# A nanobody against a bacterial transcobalamin-like domain

The nanobody covered a patch of strands and loops, rich in tyrosine, leucine and serine, on a bacterial transcobalamin-like C-terminal domain-containing protein. All structures and outcomes here were computed, and none was measured in an assay.

Target: MDLVTVQITGGPSTSVAWTQGMNVQQAMELAYVAINNSQQFTYALQYYGSYGYLVMMINETYDSFFSSSAPYWYWELLVNGQPSSLGIDSEILNPGDEVTFQFSQYSANLHSKSSLQVKFDNQLKRD

Starting nanobody: QVQLQESGGGLVQPGGSLRLSCAASGTFAVYSVLGWYRQAPGKERELVASILLDILKSYAESVEGRFTISRDNVKNTLYLQMNSLKPEDTAMYYCRDETTGSWGQGTQVTVSS

Predicted structure:
């Protein structure tokens, strides 16, 4: 049986059956069912148009895309240890692939200070 | 590896505006951190602005409020809108994919009366 691994850095890891054309989102759905314990693994997605679906929360740890100030944190998708070039709904997996979500910080290495400006208004609008 | 090419530089008077573009030969990664840098003659290259997706943005203090970084994921292009330009903004401007370490070749911006 061909498998892929879904793992959370510092959290659960499980293997699920691979099928031709499977993407990361489908692997996450199978991992949720396989773990069968929302206290160990649950997630929420946010839709970002041409970026597709991004993971906004795993196990009650939320990204900070809507925070008005630093530091900013987000759920980064890695495939075989490399940052993904695609959203979870477009990243196609091969047999043996390892999918990792890690809670990463957006770093701005500026000489005078680090500052982040998130595009946000009172109508909860995204670009 | 993604190749980057800047365009949109030129000569402009103080107070003017320019829009720089950075086209990639491949697709920028969704989670790539992208940036604009500049280098004036005799100075070190400095980070001017950075962006993650088109949501999280950061600016050098010297350009905050005047420059806007943006990304068009459909066109696979990074932009820098530069308003209220000053002679101190004169430099070669480079785009960079911080995640891959790739650099563009640069585009010259000259602000003089």
């Amino acid at each position: 049986m061909d498998l892929v691994t879904v793992q959370i850095t510092g959290g659960p890891s499980t293997s699920v059956a691979w099928t031709q054309g499977m993407n990361v989102q489908q692997a996450m759905e199978l991992a949720y069912v396989a773990i069968n314990n929302s206290q160990q693994f649950t997630y929420a997605l946010q839709y970002y148009g041409s970026y597709g679906y991004l993971v906004m929360m795993i196990n009650e740890t939320y990204d900070s895309f809507f925070s008005s100030s630093a530091p900013y944190w987000y759920w980064e998708l890695l495939v075989n240890g490399q940052p993904s070039s695609l959203g979870i709904d477009s990243e196609i997996l091969n047999p043996g692939d390892e999918v990792t979500f890690q809670f990463s910080q957006y770093s701005a290495n500026l000489h005078s200070k680090s500052s982040l400006q998130v595009k946000f208004d009172n109508q909860l609008k995204r670009d | 590896q993604v190749q980057l090419q800047e365009s949109g530089g030129g000569l402009v008077q103080p107070g003017g505006s320019l829009r720089l573009s950075c086209a990639a030969s491949g697709t920028f990664a969704v989670y790539s951190v992208l940036g604009w840098y500049r280098q004036a003659p005799g100075k070190e290259r400095e980070l001017v602005a950075s962006i993650l997706l088109d949501i999280l943005k950061s600016y050098a203090e010297s350009v905050e409020g005047r420059f806007t970084i943006s990304r068009d994921n459909v066109k696979n292009t990074l932009y820098l809108q530069m308003n209220s330009l000053k002679p101190e903004d004169t430099a070669m401007y480079y785009c960079r994919d911080e995640t891959t370490g790739s650099w563009g070749q640069g585009t010259q911006v000259t602000v003089s009366s």

Numbering is sequential along each chain and follows no antibody scheme. Each round made one mutation in the binder, starting from the running best.

## The region around target Tyr106

Round 1 changed serine 50 to tryptophan in CDR2, where the serine had hydrogen-bonded to target Tyr106. The modelled interface improved, and the variant became the running best. In a shifted pose, Trp50 lay against target Ser112, while binder Tyr31 gained a backbone hydrogen bond to target Tyr106. The added packing or the new seating may have helped.

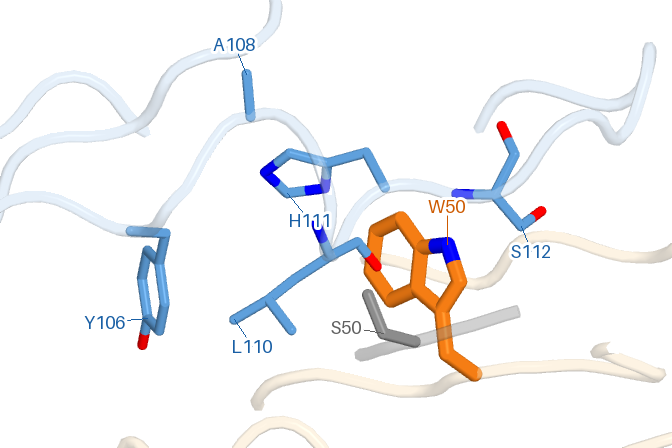
Serine 50 to tryptophan near target Tyr106, Leu110 and Ser112, with the old side chain gray, the new one orange and target residues blue. Throughout, dashed lines are the polar contacts of just the one model drawn; the text follows the consensus of the predictions, so the two can differ.

Round 2 mutated tyrosine 31 to asparagine in CDR1, replacing a ring that touched target Leu54, Phe65 and Tyr74. It scored below the running best. Asn31 kept the backbone bond but packed only against target Tyr74, probably being too short to compensate for the ring.

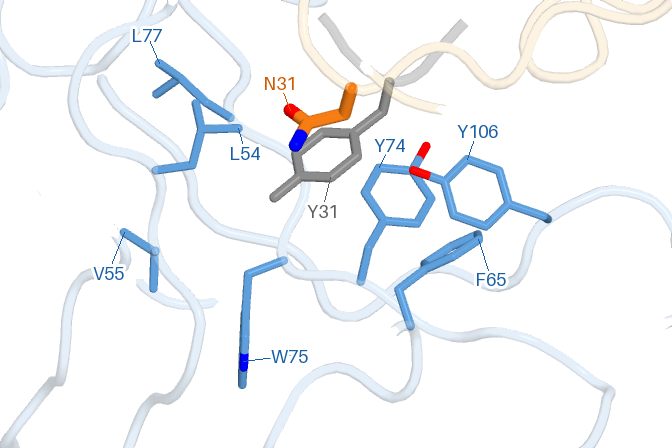
Tyrosine 31 to asparagine beside target Leu54, Phe65 and Tyr74.

## CDR2 at target Tyr48 and Tyr51

Binder Ile55 rested on target Tyr48, and round 3 changed isoleucine 55 to glycine. The modelled interface deteriorated sharply. No reliable pose emerged, perhaps because glycine both removed the packing and loosened the loop.

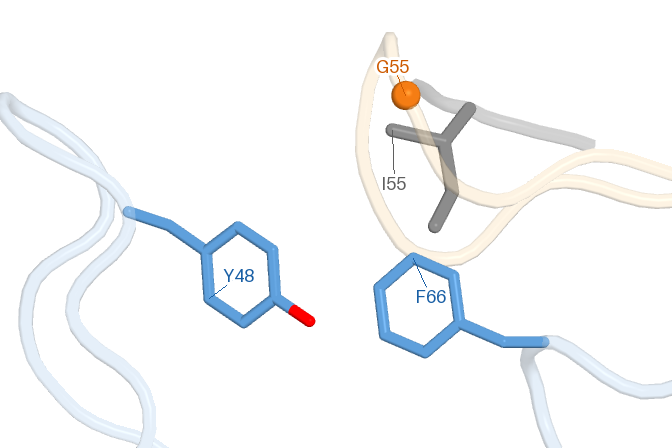
Isoleucine 55 to glycine near target Tyr48 and Phe66.

Round 4 took leucine 53 to tyrosine, at a position contacting target Tyr51 and Phe65. This was predicted to weaken binding greatly. The binder could not be placed with confidence, suggesting that the larger ring fitted poorly among the target's aromatics.

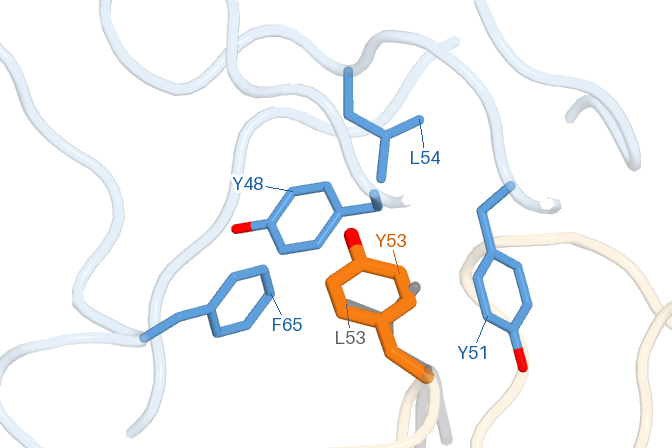
Leucine 53 to tyrosine among target Tyr48, Tyr51, Leu54 and Phe65.

Aspartate 54 to tyrosine, in round 5, altered another residue lying against target Tyr51. The mutation was computed to be unfavorable. The tyrosine touched the same partner, so the contacts did not explain the loss.

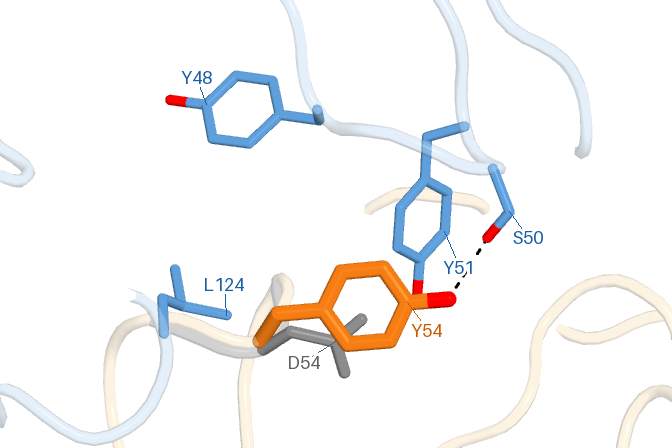
Aspartate 54 to tyrosine near target Tyr48 and Tyr51, with the old binder laid onto the new pose.

## The target's Ser85 loop and neighboring aromatics

Round 6 changed valine 30 to lysine. The valine had nestled against target Leu54, Ser85 and Leu86, with a backbone-to-backbone hydrogen bond to Ser84. The variant scored far below the running best. It had no dependable pose, plausibly because a long, charged side chain suited those leucines poorly.

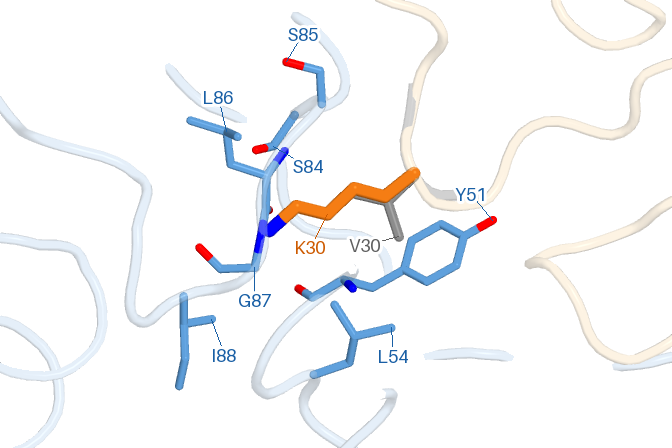
Valine 30 to lysine, laid onto the earlier pose, near target Leu54, Ser85 and Leu86.

In round 7, leucine 52 to phenylalanine enlarged a residue touching target Phe65 and Tyr106. The modelled interaction got weaker. The pose shifted, Phe52 kept only target Phe65, and binder Tyr31 lost its backbone bond to target Tyr106. New contacts from binder Trp50 to target Tyr72 and binder Glu98 to target Tyr106 apparently did not compensate.

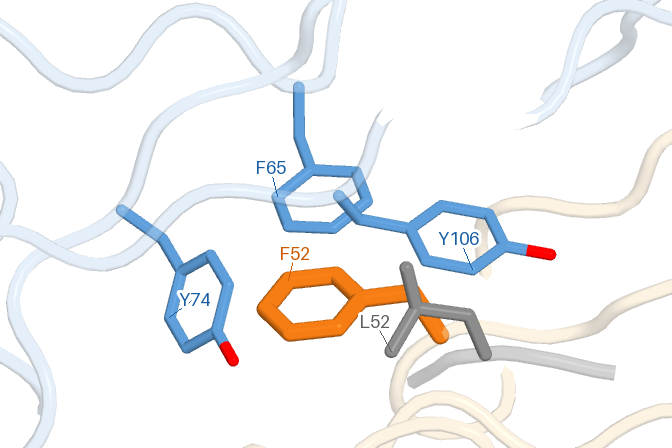
Leucine 52 to phenylalanine beside target Phe65, Tyr74 and Tyr106.

Round 8 mutated valine 33 to threonine, where the valine had met target Tyr106 and Leu110. This was computed to be highly unfavorable. Thr33 still touched target Tyr106 and now hydrogen-bonded to it, but the pose moved, losing the Leu110 contact and binder Tyr31's backbone bond. Since the two side chains are similar in size, polarity was the likely cause.

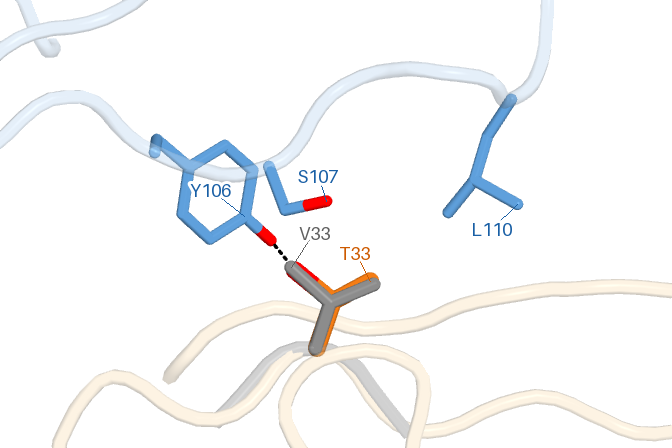
Valine 33 to threonine near target Tyr106, Ser107 and Leu110.

Round 9 revisited the contact with target Phe65 and Tyr106, changing leucine 52 to glutamate. Predicted binding weakened greatly. No trustworthy pose was found, consistent with the cost of stripping water from a carboxylate between aromatic rings.

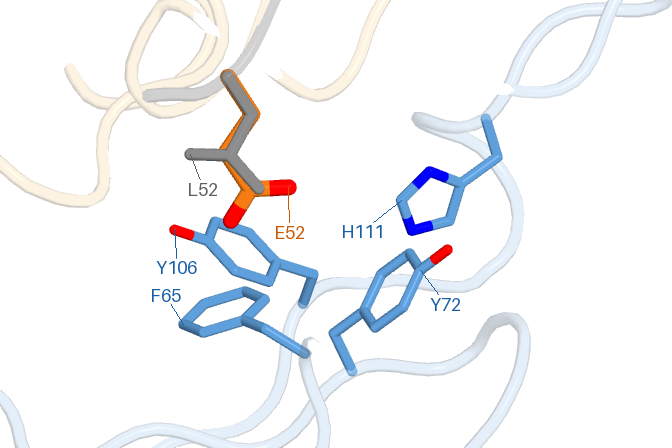
Leucine 52 to glutamate, laid onto the earlier pose, near target Phe65 and Tyr106.

Leucine 53 to glutamate, in round 10, replaced the side chain meeting target Tyr51 and Phe65. The modelled interface deteriorated severely. The binder's placement became uncertain, probably because charge displaced a nonpolar contact.

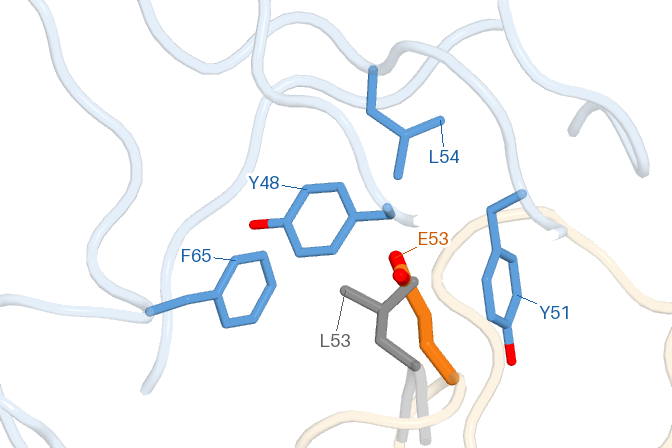
Leucine 53 to glutamate, laid onto the earlier pose, near target Tyr51 and Phe65.

Round 11 changed valine 30 to serine at its contact with target Leu54, Ser85 and Leu86. The modelled interaction got much weaker. No reliable pose remained, which suggested that this site needed nonpolar bulk as well as freedom from charge.

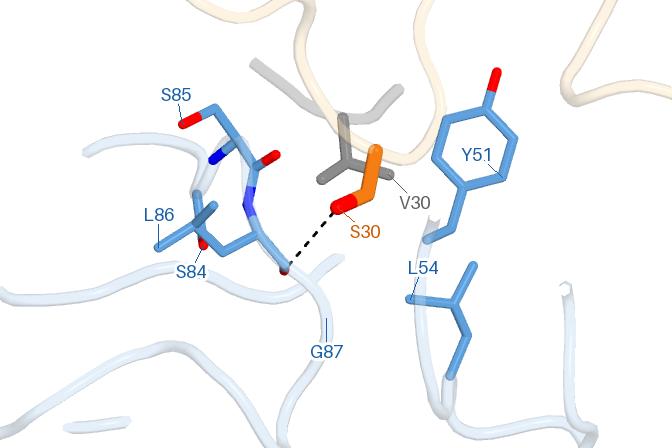
Valine 30 to serine beside target Leu54, Ser85 and Leu86.

Round 12 took alanine 29 to glutamine, where the alanine only grazed target Pro83, Ser84 and Ser85. It scored below the running best. Gln29 made equally light contact, but the pose shifted. Binder Thr27 and Val30 lost their hydrogen bonds to target Ser85 and Ser84, and binder Ile55 left target Tyr48. The longer side chain may have unseated the loop.

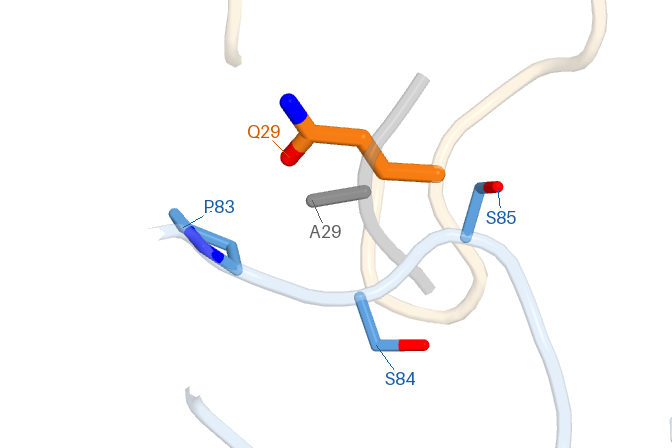
Alanine 29 to glutamine beside target Pro83, Ser84 and Ser85.

## The CDR2 flank and the target's Tyr74 strand

Round 13 mutated lysine 57 to isoleucine, at a position with no persistent target contact. The mutation was computed to be favorable and was carried forward with Trp50. Ile57 had no lasting partner either, although binder Asp54 gained a hydrogen bond to target Tyr51. The benefit was presumably indirect, perhaps through the shape of CDR2.

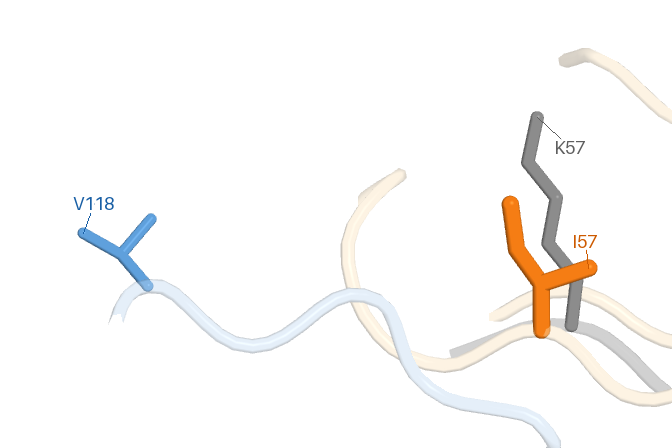
Lysine 57 to isoleucine, shown with target Val118.

Round 14 changed tyrosine 31 to glutamine, replacing the ring against target Leu54, Phe65 and Tyr74. This was predicted to strengthen binding and joined the running best. Gln31 gave up target Phe65 but kept Leu54, Tyr74 and the backbone bond to Tyr106, and added hydrogen bonds to the backbone of target Trp75 and Leu77. One methylene longer than asparagine, glutamine probably reached strand atoms that the shorter amide could not. Elsewhere, binder Val30 and Leu56 gained contacts with target Tyr51 and Leu116 respectively, while binder Arg71 lost its hydrogen bond to target Tyr51.

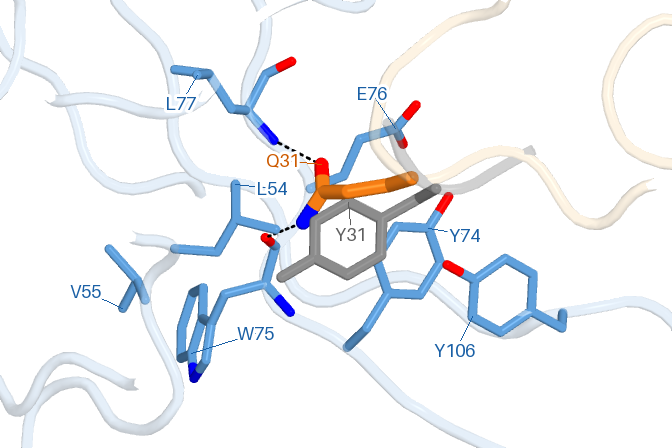
Tyrosine 31 to glutamine beside target Leu54, Tyr74, Trp75 and Leu77.

## The surface around target Leu54 and Phe65

In round 15, valine 30 to glutamine altered a residue now touching target Tyr51, Leu54, Ser85 and Leu86. The variant scored far below the running best. Like lysine and serine, glutamine gave no convincing pose, pointing to a preference for a compact hydrophobic side chain.

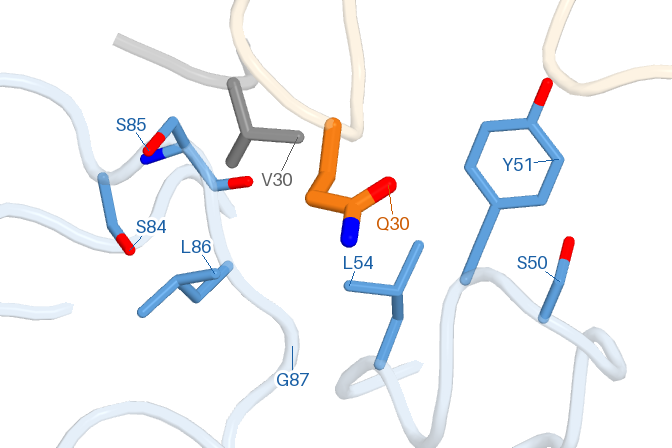
Valine 30 to glutamine among target Tyr51, Leu54, Ser85 and Leu86.

Round 16 changed leucine 53 to arginine, where the leucine now contacted target Tyr48, Tyr51, Leu54 and Phe65. The modelled interface deteriorated markedly. Arg53 retained only target Tyr48 and Leu54, its long, charged side chain apparently fitting the cluster poorly.

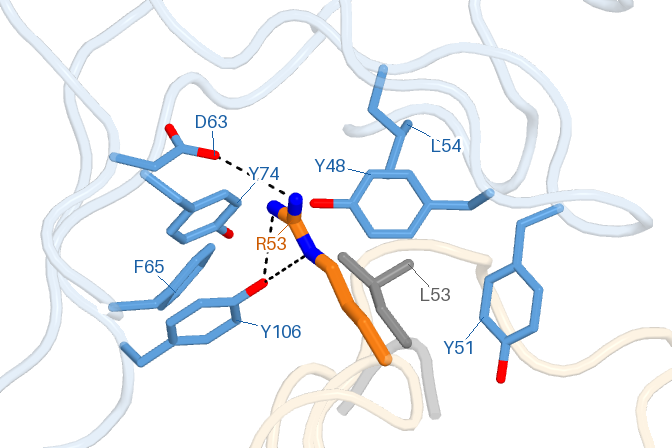
Leucine 53 to arginine among target Tyr48, Tyr51, Leu54 and Phe65.

Round 17 tried leucine 53 to lysine within that same target cluster. The modelled interaction got far weaker. Lys53 held target Tyr48 and Tyr51 but lost Leu54 and Phe65, while binder Ile55 picked up target Lys119. Both basic replacements lost target Phe65, so that contact may have mattered.

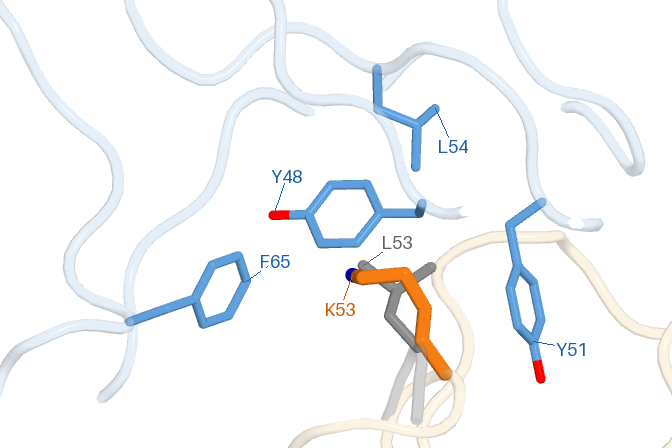
Leucine 53 to lysine among target Tyr48, Tyr51, Leu54 and Phe65.

Round 18 mutated leucine 52 to proline at the contact with target Phe65 and Tyr106. It was computed to be strongly unfavorable. No pose was dependable, possibly because proline shortened the side chain's reach and distorted the backbone.

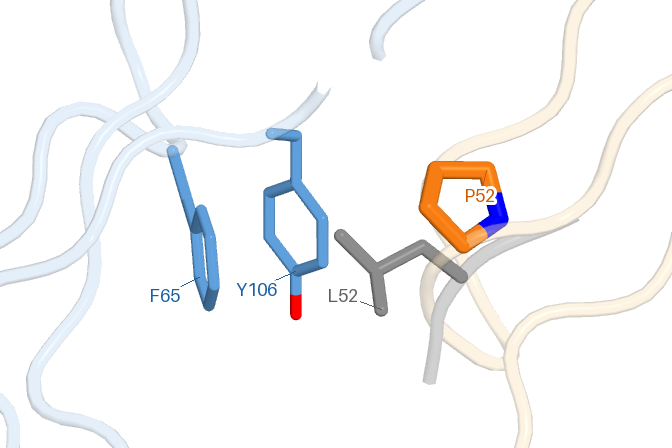
Leucine 52 to proline, laid onto the earlier pose, near target Phe65 and Tyr106.

## The whole interface

The best design came from round 14 and combined serine 50 to tryptophan, lysine 57 to isoleucine and tyrosine 31 to glutamine. It scored far above the start, and its interface was predicted with confidence.

Best design: QVQLQESGGGLVQPGGSLRLSCAASGTFAVQSVLGWYRQAPGKERELVAWILLDILISYAESVEGRFTISRDNVKNTLYLQMNSLKPEDTAMYYCRDETTGSWGQGTQVTVSS

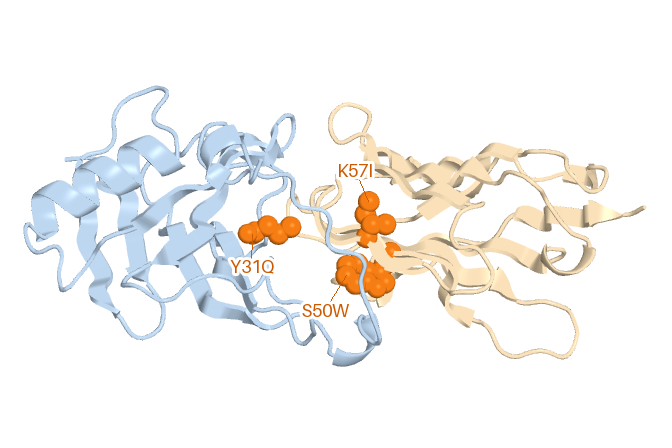
The whole final complex, with the target pale blue, the binder pale orange and side chains that differ from the start as orange spheres.

The predictions favored aliphatic binder side chains against the target's aromatics and leucines: Val30 at Leu54 and Leu86, Val33 at Tyr106 and Leu110, Leu52 at Phe65 and Tyr106, and Leu53 and Ile55 at Tyr48 and Phe65. Around that core, they favored glutamine at binder position 31 to bond with the target's strand backbone, tryptophan at 50, which ended up against target Leu110 and Ser114, and isoleucine over lysine at 57.

They disfavored polar residues at binder positions 30 and 33, charge or aromatic rings at 52 and 53, proline at 52 and glycine at 55. Glutamine at 29, asparagine at 31 and tyrosine at 54 were also computed to be unfavorable, though less severely than most changes to the aliphatic core.